The starting design is a 64-residue minibinder that lays its second and third helices against an NAD(P)-binding domain-containing protein from Sordariomycetes. All structures and binding outcomes here are computed, not measured.

Target: MPQIIAFLGASGGCGHAALVAALAAGHTCIALCRVPSKLDDLAAQYPETLIVKAGNAHNVADVVPCLVHDGSLVHAISFSIGNKPDMQSMKFADPQVCQKGMKTLLEALATLRRDWALEGNPLVCAISTTGISNERDVPLLFVPFYRFVLATPHADKKVMEDILTASSERFVFVRPSLLVDGDSADKKIRIGVEDVRAGKLESKEVGYTISRDAVGRWIFHNLLDRAEQDSGYEGKAVTLTW

Starting binder: GMSREEFKKLARELLRTEDDEEILFMLVRGFEETGDPLVAFIMNVFAFFDREEFREFLRKLLKK

Co-folded model of the target and the binder:
Amino acid sequence: MPQIIAFLGASGGCGHAALVAALAAGHTCIALCRVPSKLDDLAAQYPETLIVKAGNAHNVADVVPCLVHDGSLVHAISFSIGNKPDMQSMKFADPQVCQKGMKTLLEALATLRRDWALEGNPLVCAISTTGISNERDVPLLFVPFYRFVLATPHADKKVMEDILTASSERFVFVRPSLLVDGDSADKKIRIGVEDVRAGKLESKEVGYTISRDAVGRWIFHNLLDRAEQDSGYEGKAVTLTW
Amino acid sequence: GMSREEFKKLARELLRTEDDEEILFMLVRGFEETGDPLVAFIMNVFAFFDREEFREFLRKLLKK
């Protein structure tokens, strides 16, 4: 059954790979993009099923229209907002970009339900990271790298997770290991599972890297393609690594 | 820390390296050996930017 999927943060990275996969499968995709021209080629390829909306994911008024299609809430939301430091200073202009995006998404959903009386339970699929669990889920060799280089964006991702976990929304967190580019067709994805509401590690996988393409395809095939069905991962965080 | 000459040598080696995992291990080893803030800076670029942005950053460093 075709799904209607909203994408926040899909002009590149894992979110883009998930968007491409969803369009190829014939789903209707609504992508919020600060710079819509980044998606021009994809929109030309899928003119009937890709809807690009210009806007900022930190503006509720920009997010609200992305979550509705033909008078109903979307079936799923791919949340892949990430942070980049300024390349010259290595400072983050907003070290809270992910958690603010999640607050905005939840406010947009509340607005639609309260003010428009819309029904539906979209699955929120949020891209997070390894390195924020209470259990070590990164290779021991990489611990100093995660602690001293990645601390600021990881603290933001942790708060983003806490905000969504405390909500009444359906969710899955996807926690990839260190992201790389390249073809992943022949590499097996290993999956760790943590029940974030119970605070319980169900299974552990530790690895060095995974590609953005592998993560995006995994998210689509396992979570977005049949978002109305329980994947078995709802309420959980899944580590993805090679 | 690392001298400017050592830093440029590392940047050239990183530019010649195609495999992202190999680049990552070179950076981790470099940081473990030196603790140099400039290596941490390169690790941040590697972690947060795509590979062409990373390579362009390295090329700009070598021109200084």

On binder helix 2, L24, F25 and V28 cover target L141, F142, L178 and Y208, while D20 hydrogen-bonds to the backbone of target D181 and E21 to target T209. Helix 3 and the following loop use F41, M43, N44, V45, F48 and F49 to meet the target's K84–F92 loop and its helical residues F145, V149, L150 and P153. On helix 4, E53 pairs with target K84 and F57 touches target M87.

Q: Would you expect V28->I to help this binder engage the target?

A: No, predicted engagement is about the same. Isoleucine adds a carbon but touches the same target residues, L141 and F142. Valine stays.

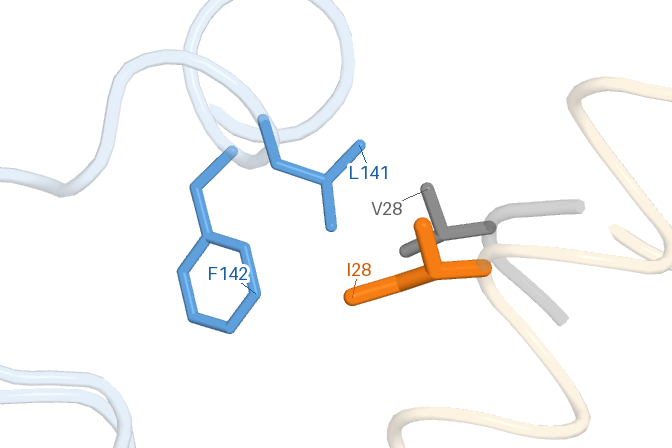
V28->I beside target L141 and F142, with the old side chain gray, the new one orange and target residues blue. These views use one predicted model apiece and draw its polar contacts as dashes; the text goes by what most predictions agree on, which may be fewer bonds.

Q: How does a mutant with N44->Q and R51->S compare with the best design so far?

A: It probably underperforms by a wide margin. N44 rests against target M90 and V149, while R51 only grazes target D181. The mutant has no reliable placement, and neither substitution can be blamed alone.

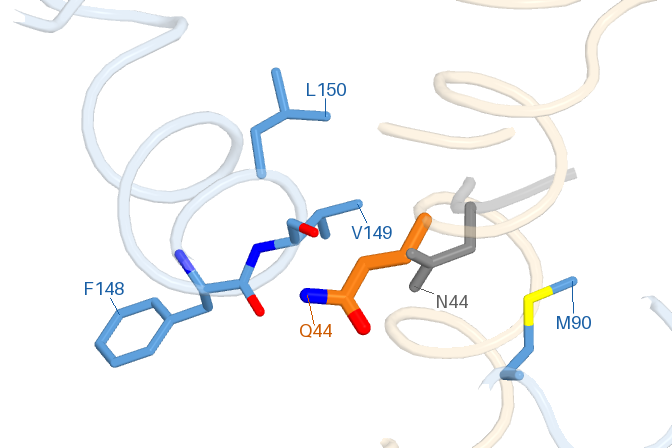
N44->Q, overlaid on the earlier pose, near target M90, F148, V149 and L150.

Q: Are A47->F and R51->F tolerated without loss of affinity?

A: No, predicted affinity falls. A47 lightly brushes target F145 and L150, and R51 brushes target D181. There may be too little room for an added ring, but the mutant's pose is too uncertain to tell.

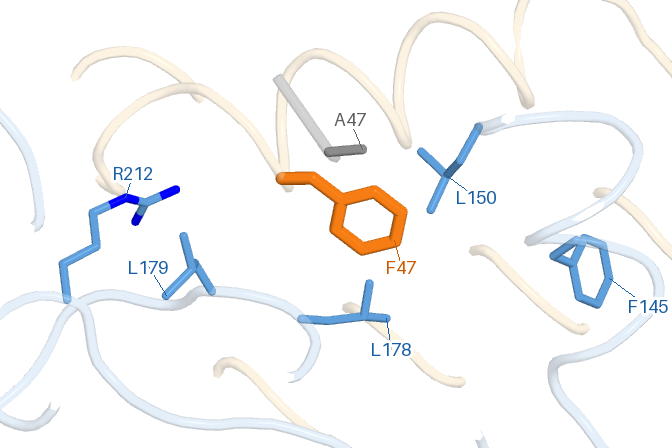
A47->F among target F145, L150, L178, L179 and R212.

Q: Is E32->F harmful or helpful?

A: Neither, the prediction suggests. Glutamate hardly reaches target L141, and phenylalanine finds no steady partner, so its hydrophobic surface apparently goes unused. E32 stays.

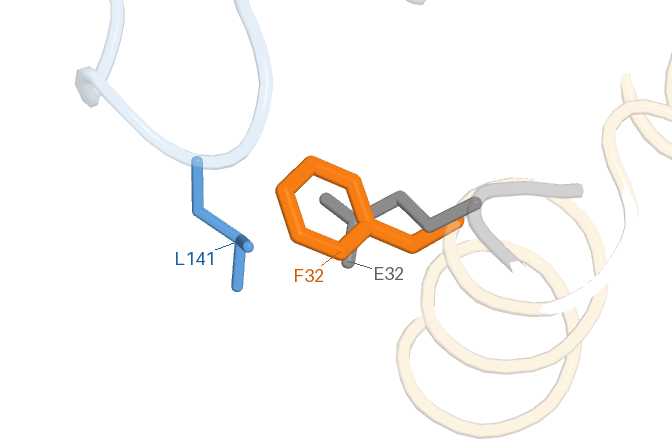
E32->F near target L141.

Q: Should V45->S with E53->I help the binder engage?

A: No, the pair should hinder engagement severely. Serine offers less nonpolar surface than valine for target M87 and M90, and isoleucine cannot make glutamate's salt bridge with target K84. Either loss could matter, and no dependable pose emerges.

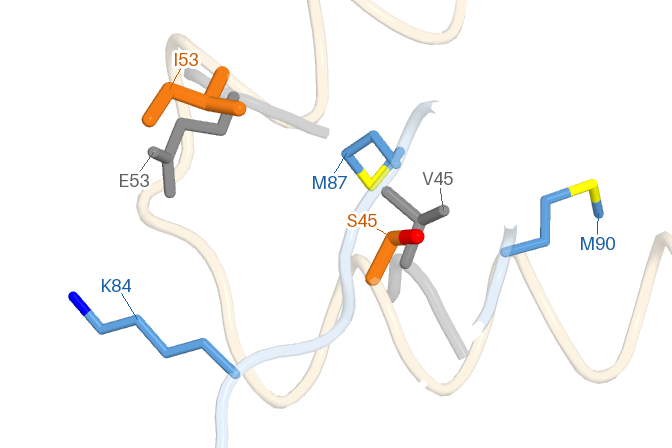
V45->S and E53->I with target K84, M87 and M90.

Q: How does V28->Y measure up against the best design so far?

A: It probably matches it. Tyrosine keeps valine's contacts with target L141 and F142 and adds a hydrogen bond to the L141 backbone. That bond may merely replace one to water. Valine is retained.

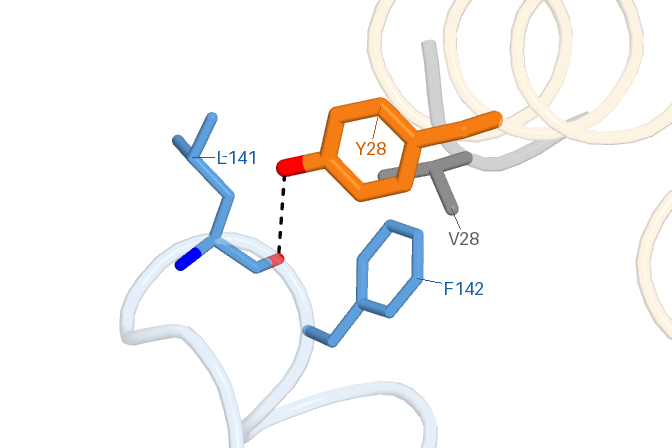
V28->Y beside target L141 and F142.

Q: Can the binder take N44->W without losing affinity?

A: No, computed affinity drops sharply. Asparagine fits against target M90 and V149, where a bulky indole may not. The mutant cannot be placed with confidence, so crowding remains an inference.

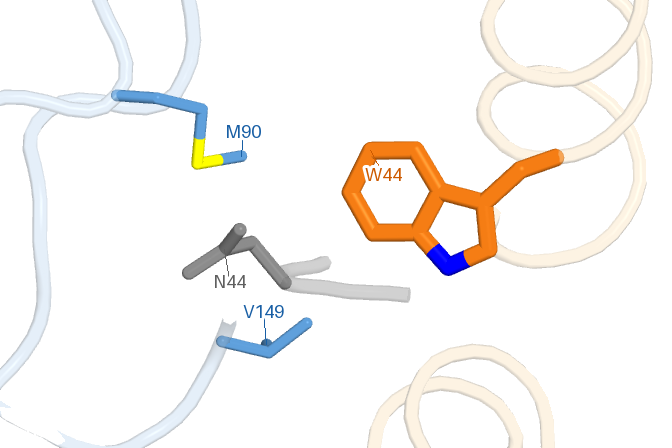
N44->W, overlaid on the earlier pose, near target M90 and V149.

Q: Does L24->Y harm or help?

A: It is predicted to help greatly. Tyrosine keeps leucine's contacts with target F142 and L178, extends to V180 and T209, and hydrogen-bonds to the L179 backbone. A ring with a polar tip seems to suit this hydrophobic patch edged by backbone.

Elsewhere, binder F31 gains target F148 and V149, and binder A40 gains V149, although N44 leaves target M90 and the E53 salt bridge disappears. This mutant becomes the best design so far.

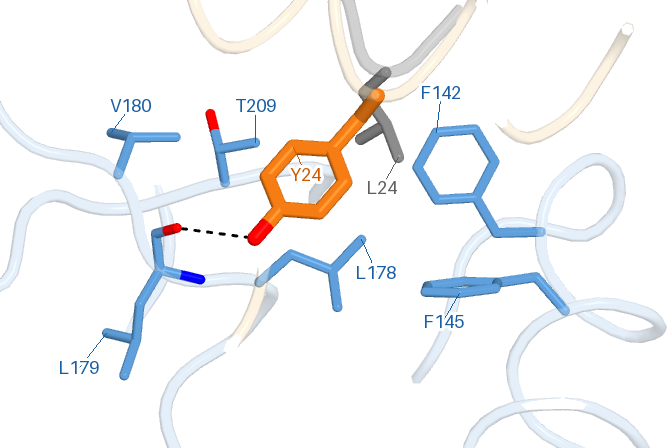
L24->Y among target F142, L178, L179, V180 and T209.

Q: Would you expect E21->L with N44->Y to improve engagement?

A: No, it should weaken engagement greatly. Leucine still touches target Y208 but loses the packing and hydrogen bond with T209. Tyrosine keeps asparagine's contact with target F92 and its bond to the V149 backbone, and adds packing against V149, L150 and P153. Extra contacts do not rescue the pair, whose separate effects are unresolved here.

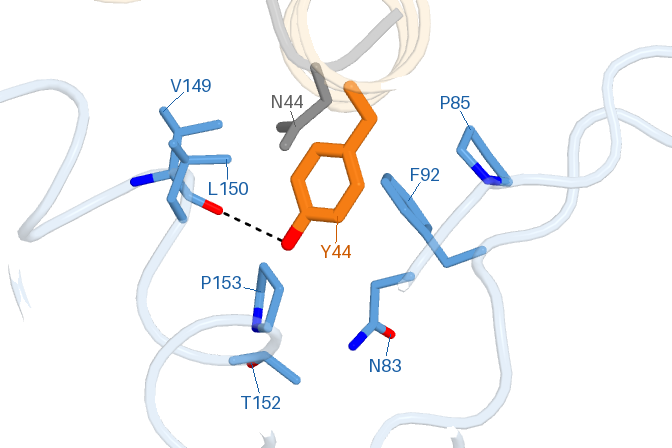
N44->Y near target F92, V149, L150 and P153.

Q: How does E21->I alone compare with the best design so far?

A: It probably falls far short. Isoleucine retains target Y208 but gives up T209. Binder D20 and Y24 also lose their hydrogen bonds to the target backbone, suggesting that glutamate helps seat this whole stretch of helix. Its removal may have hurt the preceding mutant too.

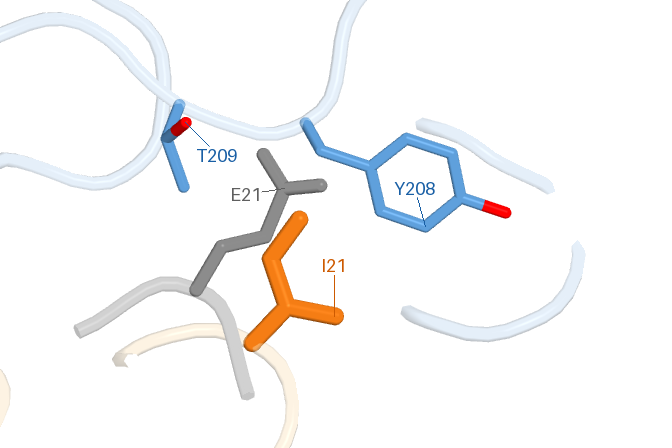
E21->I beside target Y208 and T209.

Q: Is F41->W tolerated without loss of affinity?

A: Yes, with modelled affinity essentially unchanged. Both rings lie against target P85, M87 and M90, and tryptophan also reaches D86. The loop seems to accept extra bulk without rewarding it, so F41 stays.

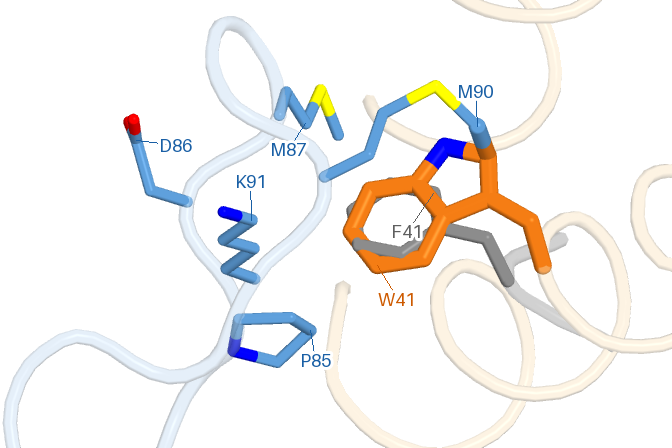
F41->W against target P85, D86, M87 and M90.

Q: Is F46->Y harmful or helpful?

A: Harmful, according to the prediction. Phenylalanine skims target R212, and tyrosine adds only glancing contacts with L179 and V180. Meanwhile binder D20 loses its bond to target D181, and binder F31 leaves target F148. The hydroxyl may shift the fit without finding a partner.

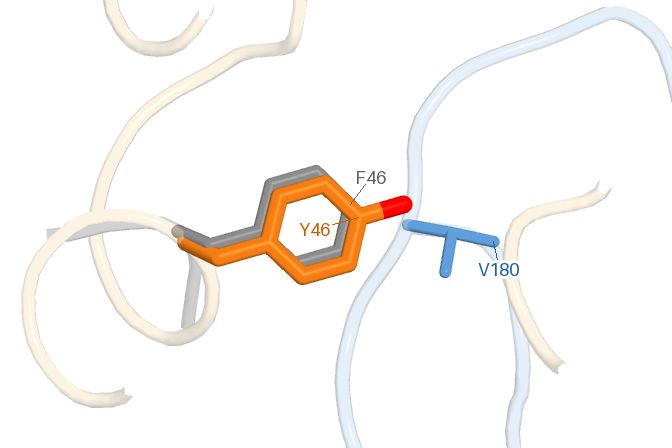
F46->Y near target V180.

Q: Should F25->R with E32->I help engagement?

A: No, the pair should hinder it. Arginine keeps target F142 and Y208 but loses L141, while position 32 goes from grazing target L141 and P144 to resting on P144. Putting a charge on a hydrophobic patch is a plausible cost, though it is not tested alone.

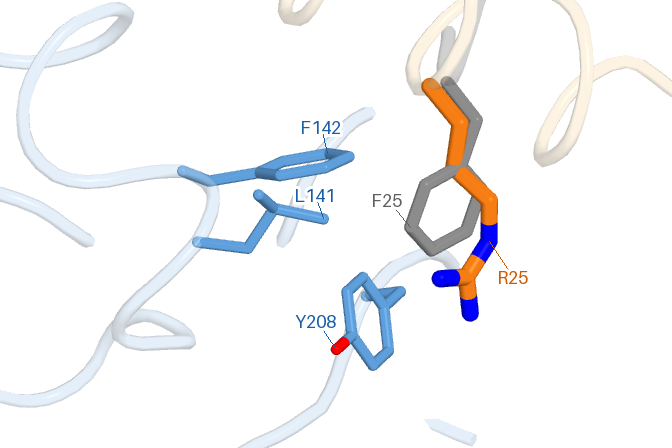
F25->R beside target L141, F142 and Y208.

Q: How does N44->I fare against the best design so far?

A: It probably does far worse. Asparagine touches target F92 and hydrogen-bonds to the V149 backbone. Isoleucine's branched, nonpolar side chain cannot offer such a bond, a possible explanation that lacks a trustworthy pose to support it.

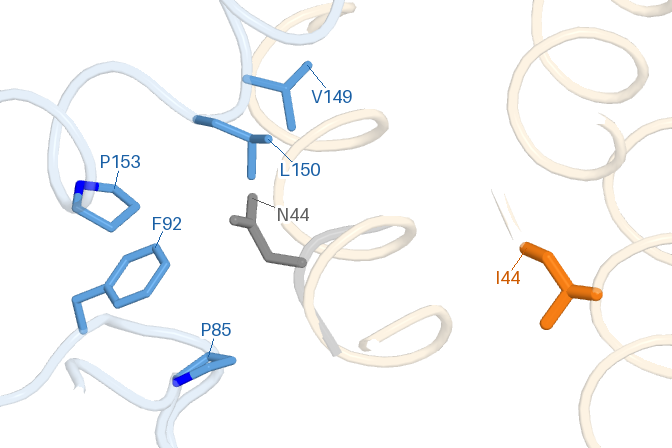
N44->I, overlaid on the earlier pose, near target P85, F92 and V149.

Q: Can the binder take F48->Q without losing affinity?

A: Yes, and predicted affinity even improves. Glutamine gives up target F92, L150 and P153, keeps K84 and P85, and adds N83. An amide may suit this more polar part of the loop. Binder F41, V45 and L61 also gain contacts with target K91, P85 and M90, respectively. Q48 is carried forward with Y24.

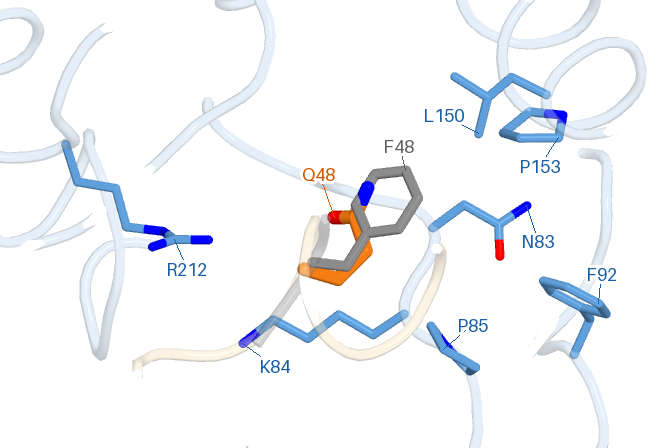
F48->Q among target N83, K84, P85, F92, L150 and P153.

Q: Does F25->I harm or help?

A: It is expected to harm binding. Phenylalanine spans target L141, F142 and Y208, whereas isoleucine reaches only F142, and binder Y24 loses its own F142 contact. As with arginine, the ring's broad face appears hard to replace.

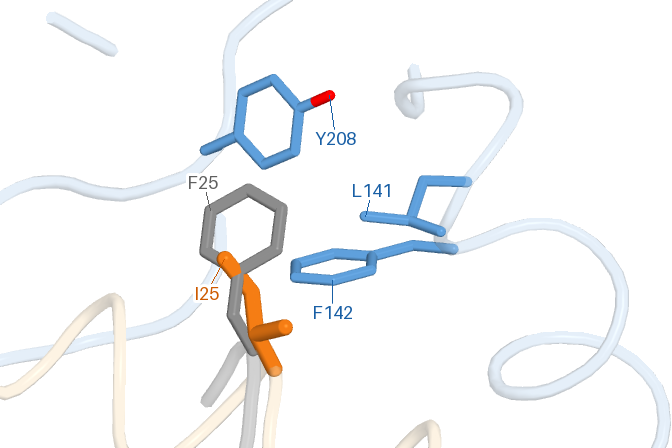
F25->I beside target L141, F142 and Y208.

Q: Would you expect D20->Q with N44->Q to help engagement?

A: Yes, it should help. Q20 keeps aspartate's contact with target V180 and its bond to the D181 backbone, and now also nestles against D181, perhaps because like charges no longer repel. N44 by this stage touches only target F92, while the longer Q44 adds P85 and restores the V149 backbone bond.

Both are kept and share the credit. Q44 fared very poorly alongside R51->S in the starting design, so its context seems to matter.

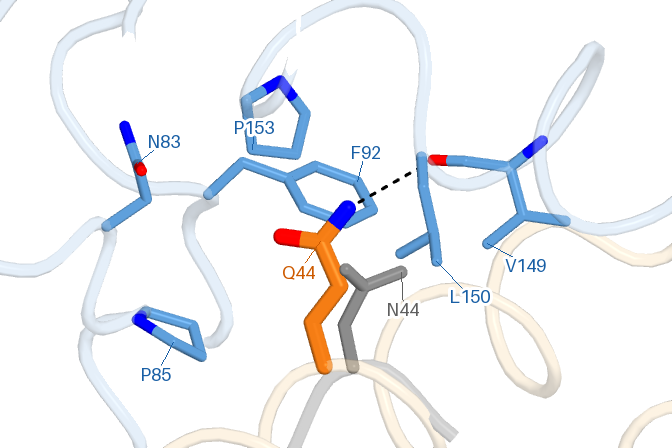
N44->Q near target P85, F92 and V149.

Q: How does Y24->E compare with the best design so far?

A: It probably underperforms badly. Glutamate retains only target F142, losing L178, V180, T209 and both the packing and hydrogen bond with L179. Binder Q20 also lets go of target D181, and E21 loses its packing against target T209. A shorter, charged side chain seems ill suited to this largely nonpolar site.

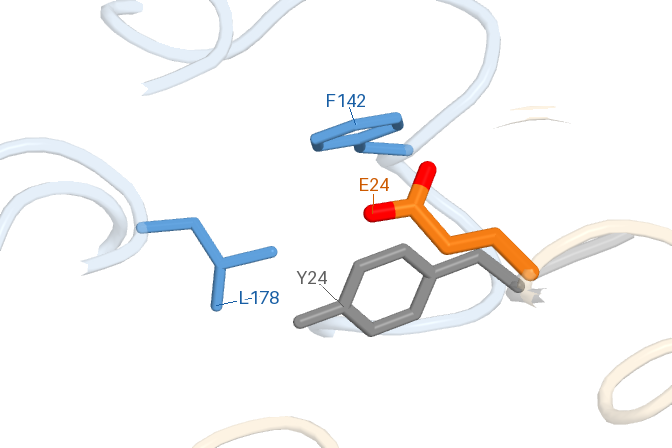
Y24->E near target F142 and L178, with the old binder overlaid on the new pose.

The best design overall carries D20->Q, L24->Y, N44->Q and F48->Q. It is predicted to bind far better than the start, with a confidently modelled interface.

Final binder: GMSREEFKKLARELLRTEDQEEIYFMLVRGFEETGDPLVAFIMQVFAQFDREEFREFLRKLLKK

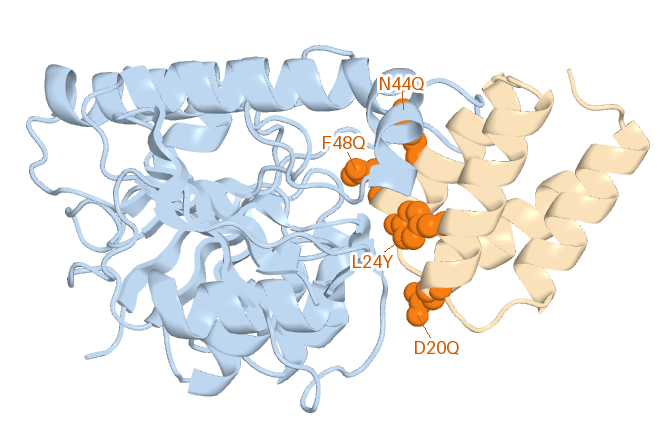
The final complex, with the target pale blue, the binder pale orange and side chains that differ from the start as orange spheres.

On binder helix 2, the predictions favor tyrosine at 24 to cover target F142 and L178–V180 and bond to the backbone, glutamate at 21 to bond with target T209, and phenylalanine at 25 to span target L141, F142 and Y208. On helix 3, they favor hydrophobic residues at 41 and 45 against the target's methionine-bearing loop, glutamine at 48 beside target N83–P85, and an amide at 44 within reach of the target V149 backbone, best as glutamine paired with Q20.

Extra bulk at binder positions 28, 32 and 41 brings no predicted gain. The predictions argue against glutamate at 24, aliphatic residues at 21, losing the ring at 25, aromatic or branched nonpolar residues at 44, and tyrosine at 46. They also disfavor phenylalanines at both 47 and 51, and serine at 45 combined with isoleucine at 53.